# Nanobody design against formate dehydrogenase subunit delta

The target is formate dehydrogenase subunit delta from Pseudonocardia.

Target sequence: MKREESSIPTNVRMANDLAPYVRHFPAAVAHVELAEYLRRYWDSRMRLALFAQIDADQSGSDPLVLAAVALLRGQGTSLPDGP

Starting nanobody, numbered sequentially along the chain: QVQLVESGGGLVQAGGSLRLSCAVSGRTLNIVSVGWFRQAPGKEREFVATIIWSSGRTLYADSVKGRFTISRDTAKNMVFLQMNSLKIEDTALYYCAVRQAVISGGGPPLGAKIYWGQGTQVTVSS

Every structure and outcome here comes from computation, not from experiment.

## Trial 1: Positions 30 and 52

With valine in place of the nanobody's Asn30 (CDR1) and histidine in place of its Ile52 (CDR2), predicted affinity was far lower. Asn30 had rested against target Tyr41, and Ile52 against target Glu33 and Glu36. The variant could not be placed reliably on the target, so neither swap could be singled out. Both were dropped.

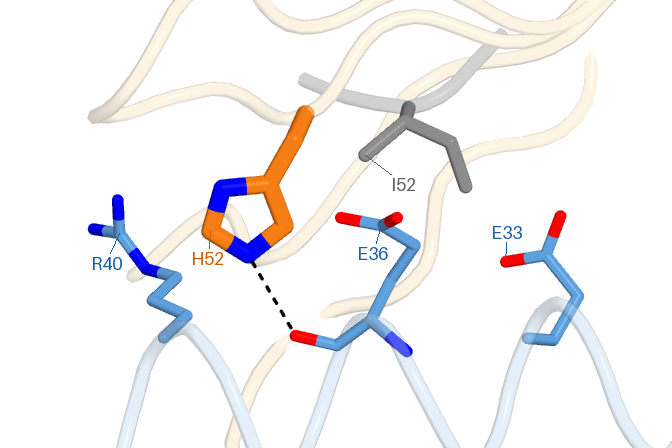
Histidine in place of Ile52 near target Glu33, Glu36 and Arg40, with the old side chain gray, the new one orange and target residues blue. Throughout, dashed lines are the polar contacts of just the one model drawn; the discussion ignores those that don't recur across predictions.

## Trial 2: Positions 52 and 110

Valine in place of Ile52, plus glutamate in place of Leu110 in CDR3, was predicted to destabilize the complex severely. Leu110 had only grazed target Leu18 and Tyr37. Shortening the side chain at 52 or putting a charge near those hydrophobic residues could have hurt, but no dependable binding geometry emerged to tell which. The starting design stayed.

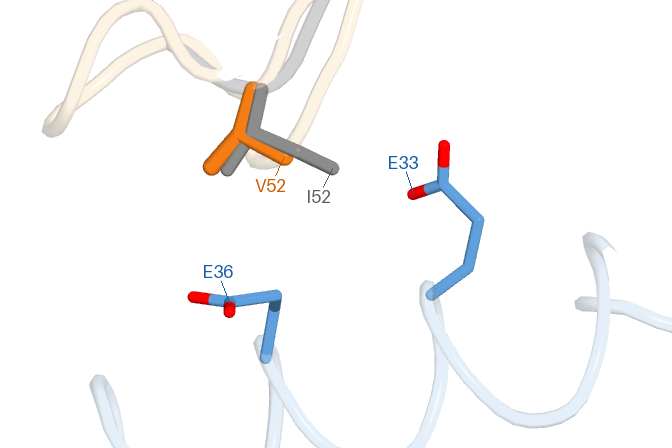
Valine in place of Ile52, with target Glu33 and Glu36.

## Trial 3: Position 103

Phenylalanine in place of Ile103 in CDR3 left computed binding essentially unchanged. Both side chains lay against target Tyr41, while the nanobody's Arg99 lost its packing on target Glu33 and its Ala101 lost target Tyr37. An aromatic ring apparently offered no net advantage, and Ile103 was retained.

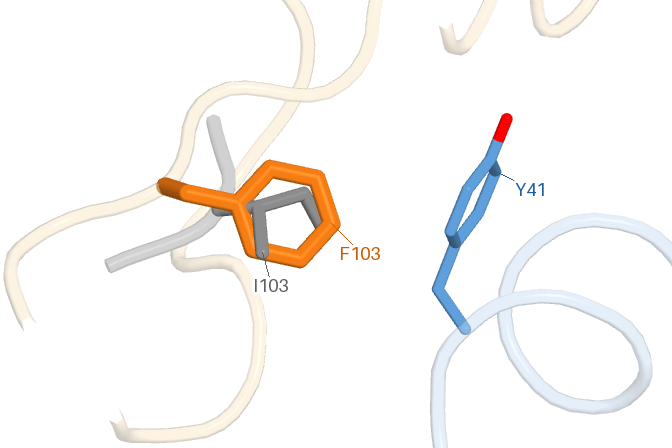
Phenylalanine in place of Ile103, with target Tyr41.

## Trial 4: Positions 54 and 59

Computed binding went down with threonine in place of Ser54 and glycine in place of Leu59, both in CDR2. Ser54 had just brushed target Arg40, whereas Leu59 had covered target Val29 and Val32. Removing that hydrophobic cover was a plausible cause, but the swaps came together and the modelled arrangement was uncertain. Neither was kept.

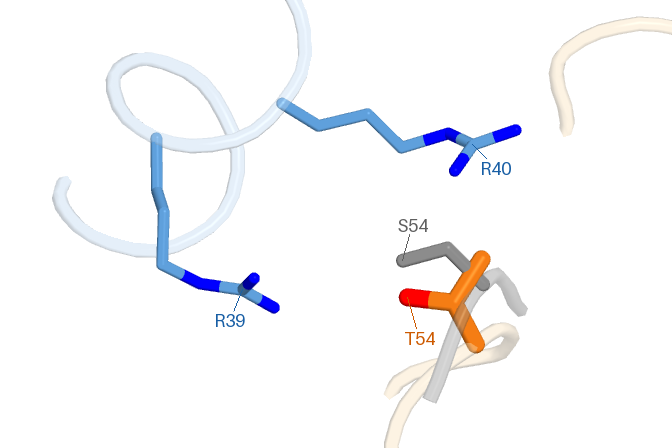
Threonine in place of Ser54, with target Arg39 and Arg40.

## Trial 5: Position 99

Leucine in place of Arg99 in CDR3 was predicted to boost binding greatly. Arginine had formed a salt bridge with target Glu33 and packed against it, His24 and Phe25. Leucine instead nestled against target Tyr21 and Glu33. Elsewhere, the nanobody's Val32 lost contact with target Tyr37, and its Thr50 with target Phe25.

Burying a charge means stripping away its water, a cost that a salt bridge does not always repay. This largely aromatic patch probably suited a compact hydrophobic side chain better. The variant became the best design so far.

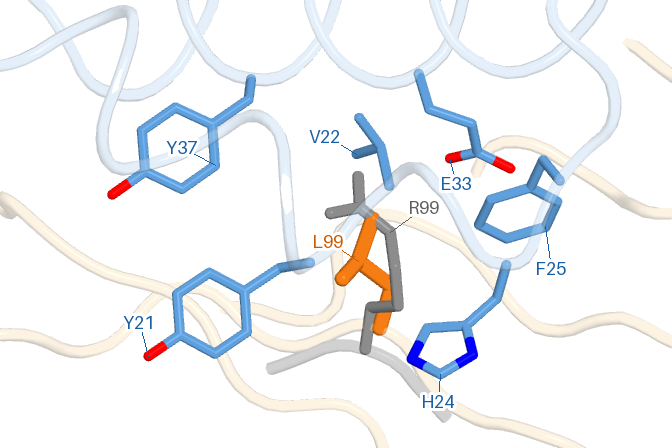
Leucine in place of Arg99, with target Tyr21, Val22, His24, Phe25, Glu33 and Tyr37.

## Trial 6: Positions 108 and 114

Two CDR3 swaps, glycine in place of Pro108 and arginine in place of Ile114, gave an expected weaker binder than the best design so far. Glycine did not maintain proline's contact with target Met46, and arginine traded isoleucine's packing on target His24 for a salt bridge to target Glu33.

The nanobody's Ser33 gained packing on Glu33, but hydrogen bonds from its Thr50 to Glu33 and from its Asn30 to target Tyr41 disappeared, as did its Phe47 contact with target Phe25. The new salt bridge apparently could not offset the combined changes, and both swaps were discarded.

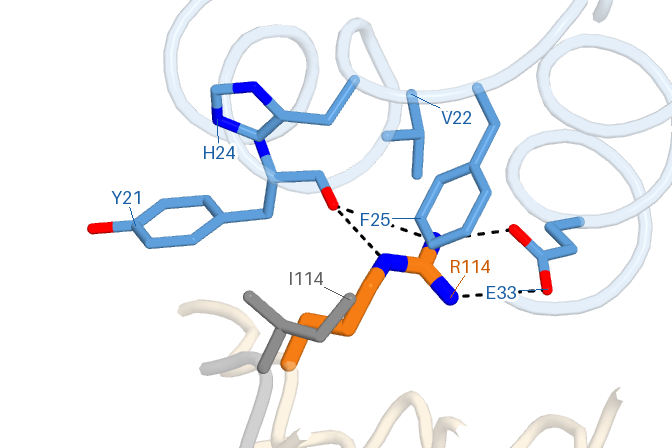
Arginine in place of Ile114, with target Tyr21, Val22, His24, Phe25 and Glu33.

## Trial 7: Position 33

Predicted affinity was much lower with asparagine in place of Ser33 in CDR1. Asparagine preserved serine's hydrogen bond to target Glu33 and also pressed against that residue. The nanobody's Thr50 regained target Phe25, but its Leu99 lost Glu33, suggesting that the larger side chain crowded the site. Serine stayed.

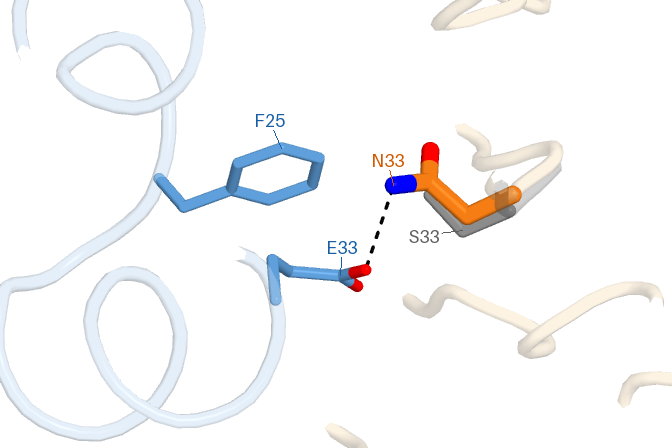
Asparagine in place of Ser33, with target Phe25 and Glu33.

## Trial 8: Position 33

Phenylalanine in place of Ser33 was predicted to diminish binding. The ring gave up the hydrogen bond to target Glu33 and packed on target Val22, Phe25 and Glu33. Other contacts appeared, including a hydrogen bond from the nanobody's Ser54 to target Glu36, yet Leu99 again lost Glu33. The added contacts seemingly did not make up for the bulk, and the swap was set aside.

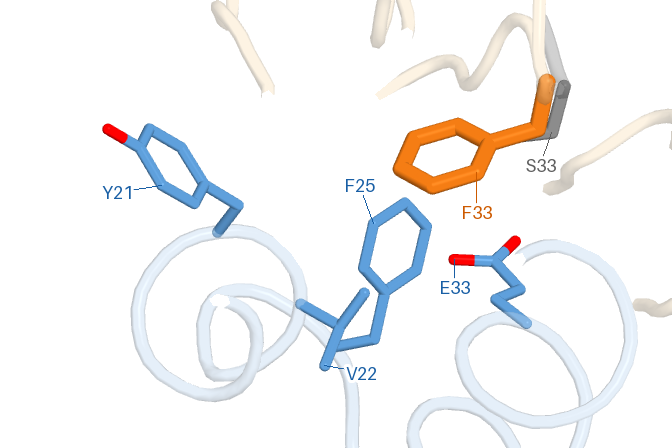
Phenylalanine in place of Ser33, with target Tyr21, Val22, Phe25 and Glu33.

## Trial 9: Position 33

With tyrosine in place of Ser33, computed binding went down sharply. Serine's hydrogen bond to target Glu33 gave way to one with the backbone of target Tyr21, and the ring lay against target Phe25 and Glu33. Despite extra packing elsewhere, the nanobody's Leu99 once more lost Glu33. That recurring loss pointed to limited room, though it did not explain why tyrosine and asparagine fared worse than phenylalanine. Ser33 remained.

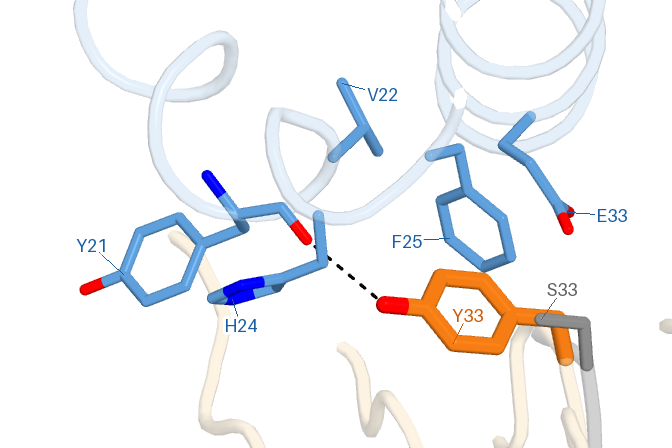
Tyrosine in place of Ser33, with target Tyr21, Val22, His24, Phe25 and Glu33.

## Trial 10: Positions 102 and 113

Leucine in place of Val102 and glutamate in place of Lys113, both in CDR3, were together predicted to stabilize the complex. Before and after, position 102 only skimmed target Tyr37 and position 113 only skimmed target Tyr21, so the contacts did not explain the gain. Loop shape or the charge reversal may have mattered. Both swaps entered the best design so far.

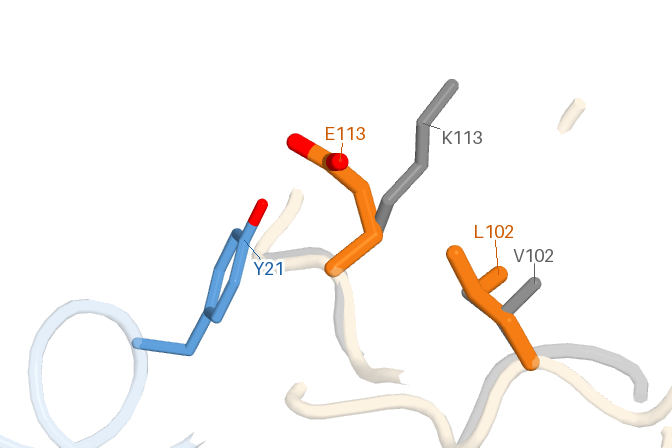
Glutamate in place of Lys113 and leucine in place of Val102, with target Tyr21.

## Trial 11: Positions 33 and 52

Aspartate in place of Ser33, combined with phenylalanine in place of Ile52, was expected to make a weaker binder. Aspartate put a negative charge beside target Glu33, where serine had made a hydrogen bond, and the nanobody's Thr50 lost its own bond to that glutamate. Phenylalanine extended isoleucine's contact with target Glu36 to target Val32 and Glu33. Charge repulsion seemed the likelier problem, and the pair was dropped.

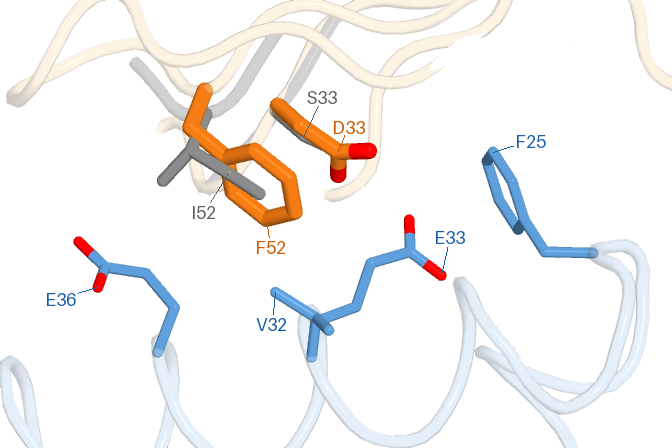
Phenylalanine in place of Ile52 and aspartate in place of Ser33, with target Phe25, Val32, Glu33 and Glu36.

## Trial 12: Position 52

On its own, phenylalanine in place of Ile52 left predicted affinity about level. The ring again spread beyond target Glu36 to Val32 and Glu33 along the same helix, and the nanobody's Pro109 picked up target Met46. The swap was not adopted here, but its neutrality implicated aspartate in the previous trial's decline.

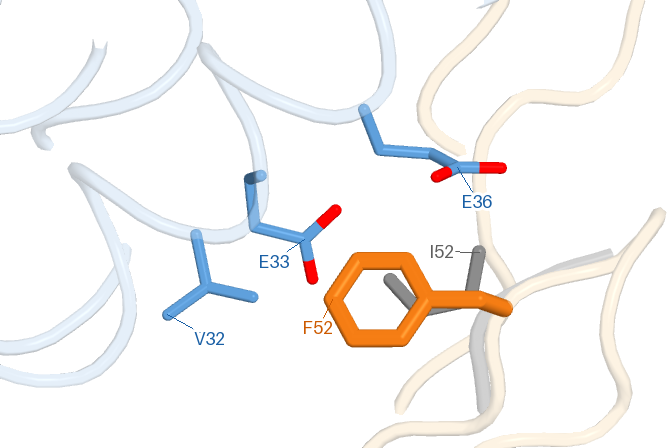
Phenylalanine in place of Ile52, with target Val32, Glu33 and Glu36.

## Trial 13: Positions 52 and 108

Computed binding went up with phenylalanine in place of Ile52 and serine in place of Pro108. Phenylalanine covered the same stretch of helix as before. Serine had no lasting target contact, and the neighboring Pro109 took over proline's contact with target Met46. The nanobody's framework Arg45 gained a hydrogen bond to target His24, while its Asn30 lost a backbone hydrogen bond to target Tyr41.

Since phenylalanine alone had been neutral, the gain appeared to need serine, perhaps through a resettling of CDR3, although serine was never tried alone. Both swaps joined the best design so far.

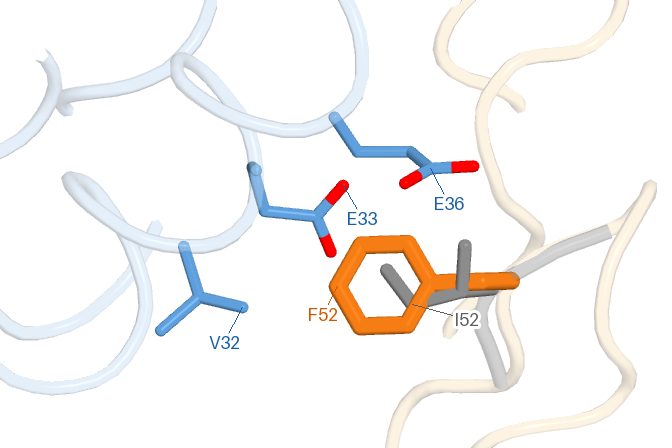
Phenylalanine in place of Ile52, with target Val32, Glu33 and Glu36.

## Trial 14: Position 99

Glutamate in place of Leu99 was predicted to destabilize the complex. Leucine's packing on target Tyr21 and Glu33 dwindled to glancing contacts with them and with Val22, His24 and Phe25. The nanobody's Pro109 gained target Tyr37, but its Arg45 lost the bond to His24. Leucine had now outperformed both a positive and a negative residue, supporting a hydrophobic preference here, and it was kept.

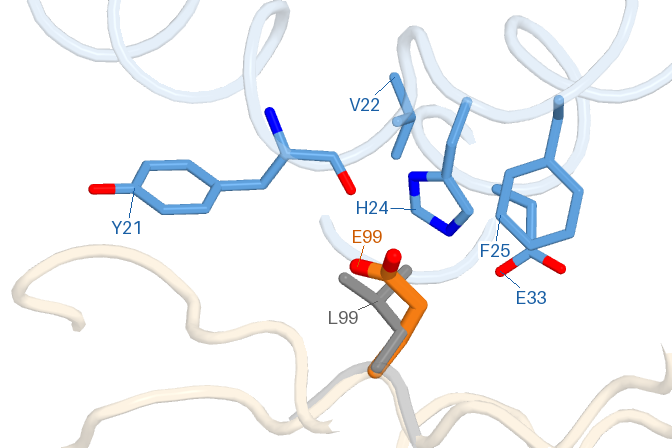
Glutamate in place of Leu99, with target Tyr21, Val22, His24, Phe25 and Glu33.

## Trial 15: Position 54

Asparagine in place of Ser54 made no appreciable difference to computed binding. Either polar side chain rested on target Arg40. The hydrogen bond from the nanobody's Arg45 to target His24 vanished, suggesting that it contributed little. Ser54 stayed.

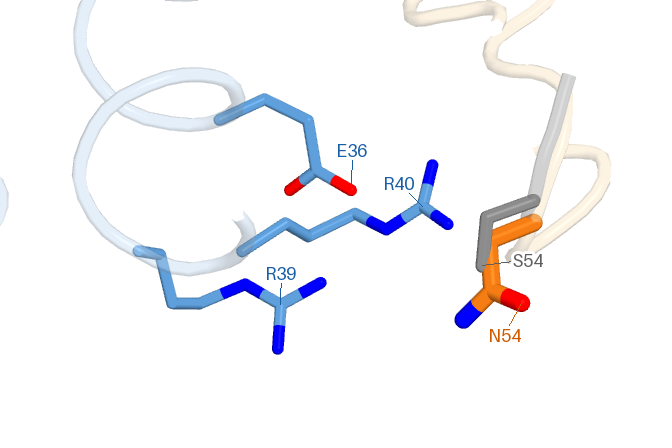
Asparagine in place of Ser54, with target Glu36, Arg39 and Arg40.

## Trial 16: Positions 32 and 101

Predicted affinity was lower with isoleucine in place of the nanobody's Val32 (CDR1) and proline in place of its Ala101 (CDR3). Isoleucine added target Tyr37 to valine's contacts with target Glu36 and Tyr41, while proline touched both tyrosines as alanine had. The nanobody's Pro109 also reached both, but its Ile103 lost Tyr41. Crowding or a stiffer loop might have been responsible. Neither swap was kept.

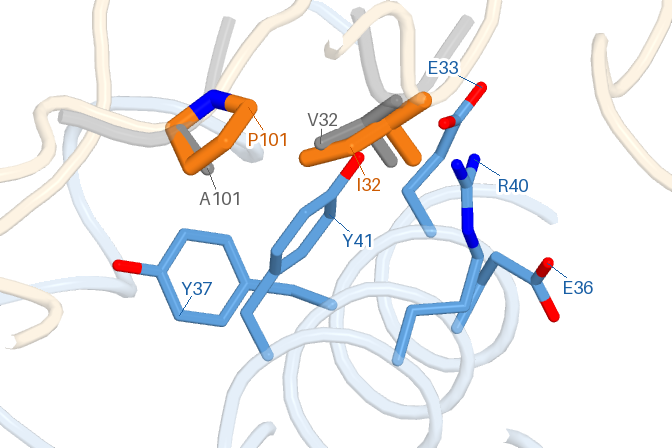
Isoleucine in place of Val32 and proline in place of Ala101, with target Glu33, Glu36, Tyr37, Arg40 and Tyr41.

## The final design

The best design overall came from trial 13 and was expected to be a far stronger binder than the starting nanobody. It carried Phe52, Leu99, Leu102, Ser108 and Glu113.

Final sequence: QVQLVESGGGLVQAGGSLRLSCAVSGRTLNIVSVGWFRQAPGKEREFVATIFWSSGRTLYADSVKGRFTISRDTAKNMVFLQMNSLKIEDTALYYCAVLQALISGGGSPLGAEIYWGQGTQVTVSS

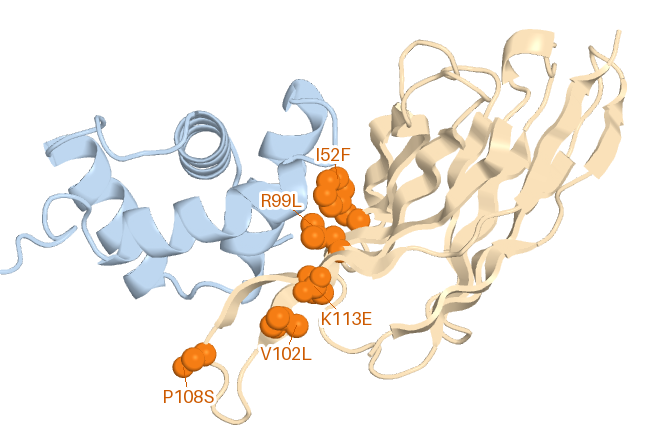
The whole final complex, with the target pale blue, the nanobody pale orange and side chains that differ from the start as orange spheres.

## What this target wants from a binder

Around target Glu33, the predictions favor small hydroxyl-bearing partners, the nanobody's Ser33 and Thr50, beside a hydrophobic Leu99 that also reaches target Tyr21. They disfavor larger or acidic residues at nanobody position 33 and either charge at 99, even one that forms a salt bridge.

The rest of the modelled interface relies mostly on nonpolar side chains. The nanobody's Phe37, Phe47, Ile114 and Trp116 cover the target loop from His24 to Pro26, while its Phe52 and Leu59 lie along the helix from target Val29 to Glu36. Its Val32, Ala101, Ile103 and Ala112 meet the target's Tyr37 and Tyr41 patch, and its Pro109 rests on target Trp42 and Met46. Many of these were never varied alone, so their individual importance is uncertain.

The predictions also favor Leu102 with Glu113, and Ser108 with Phe52, as pairs. They give no reason to add bulk merely for extra contacts, or to chase salt bridges to target Glu33.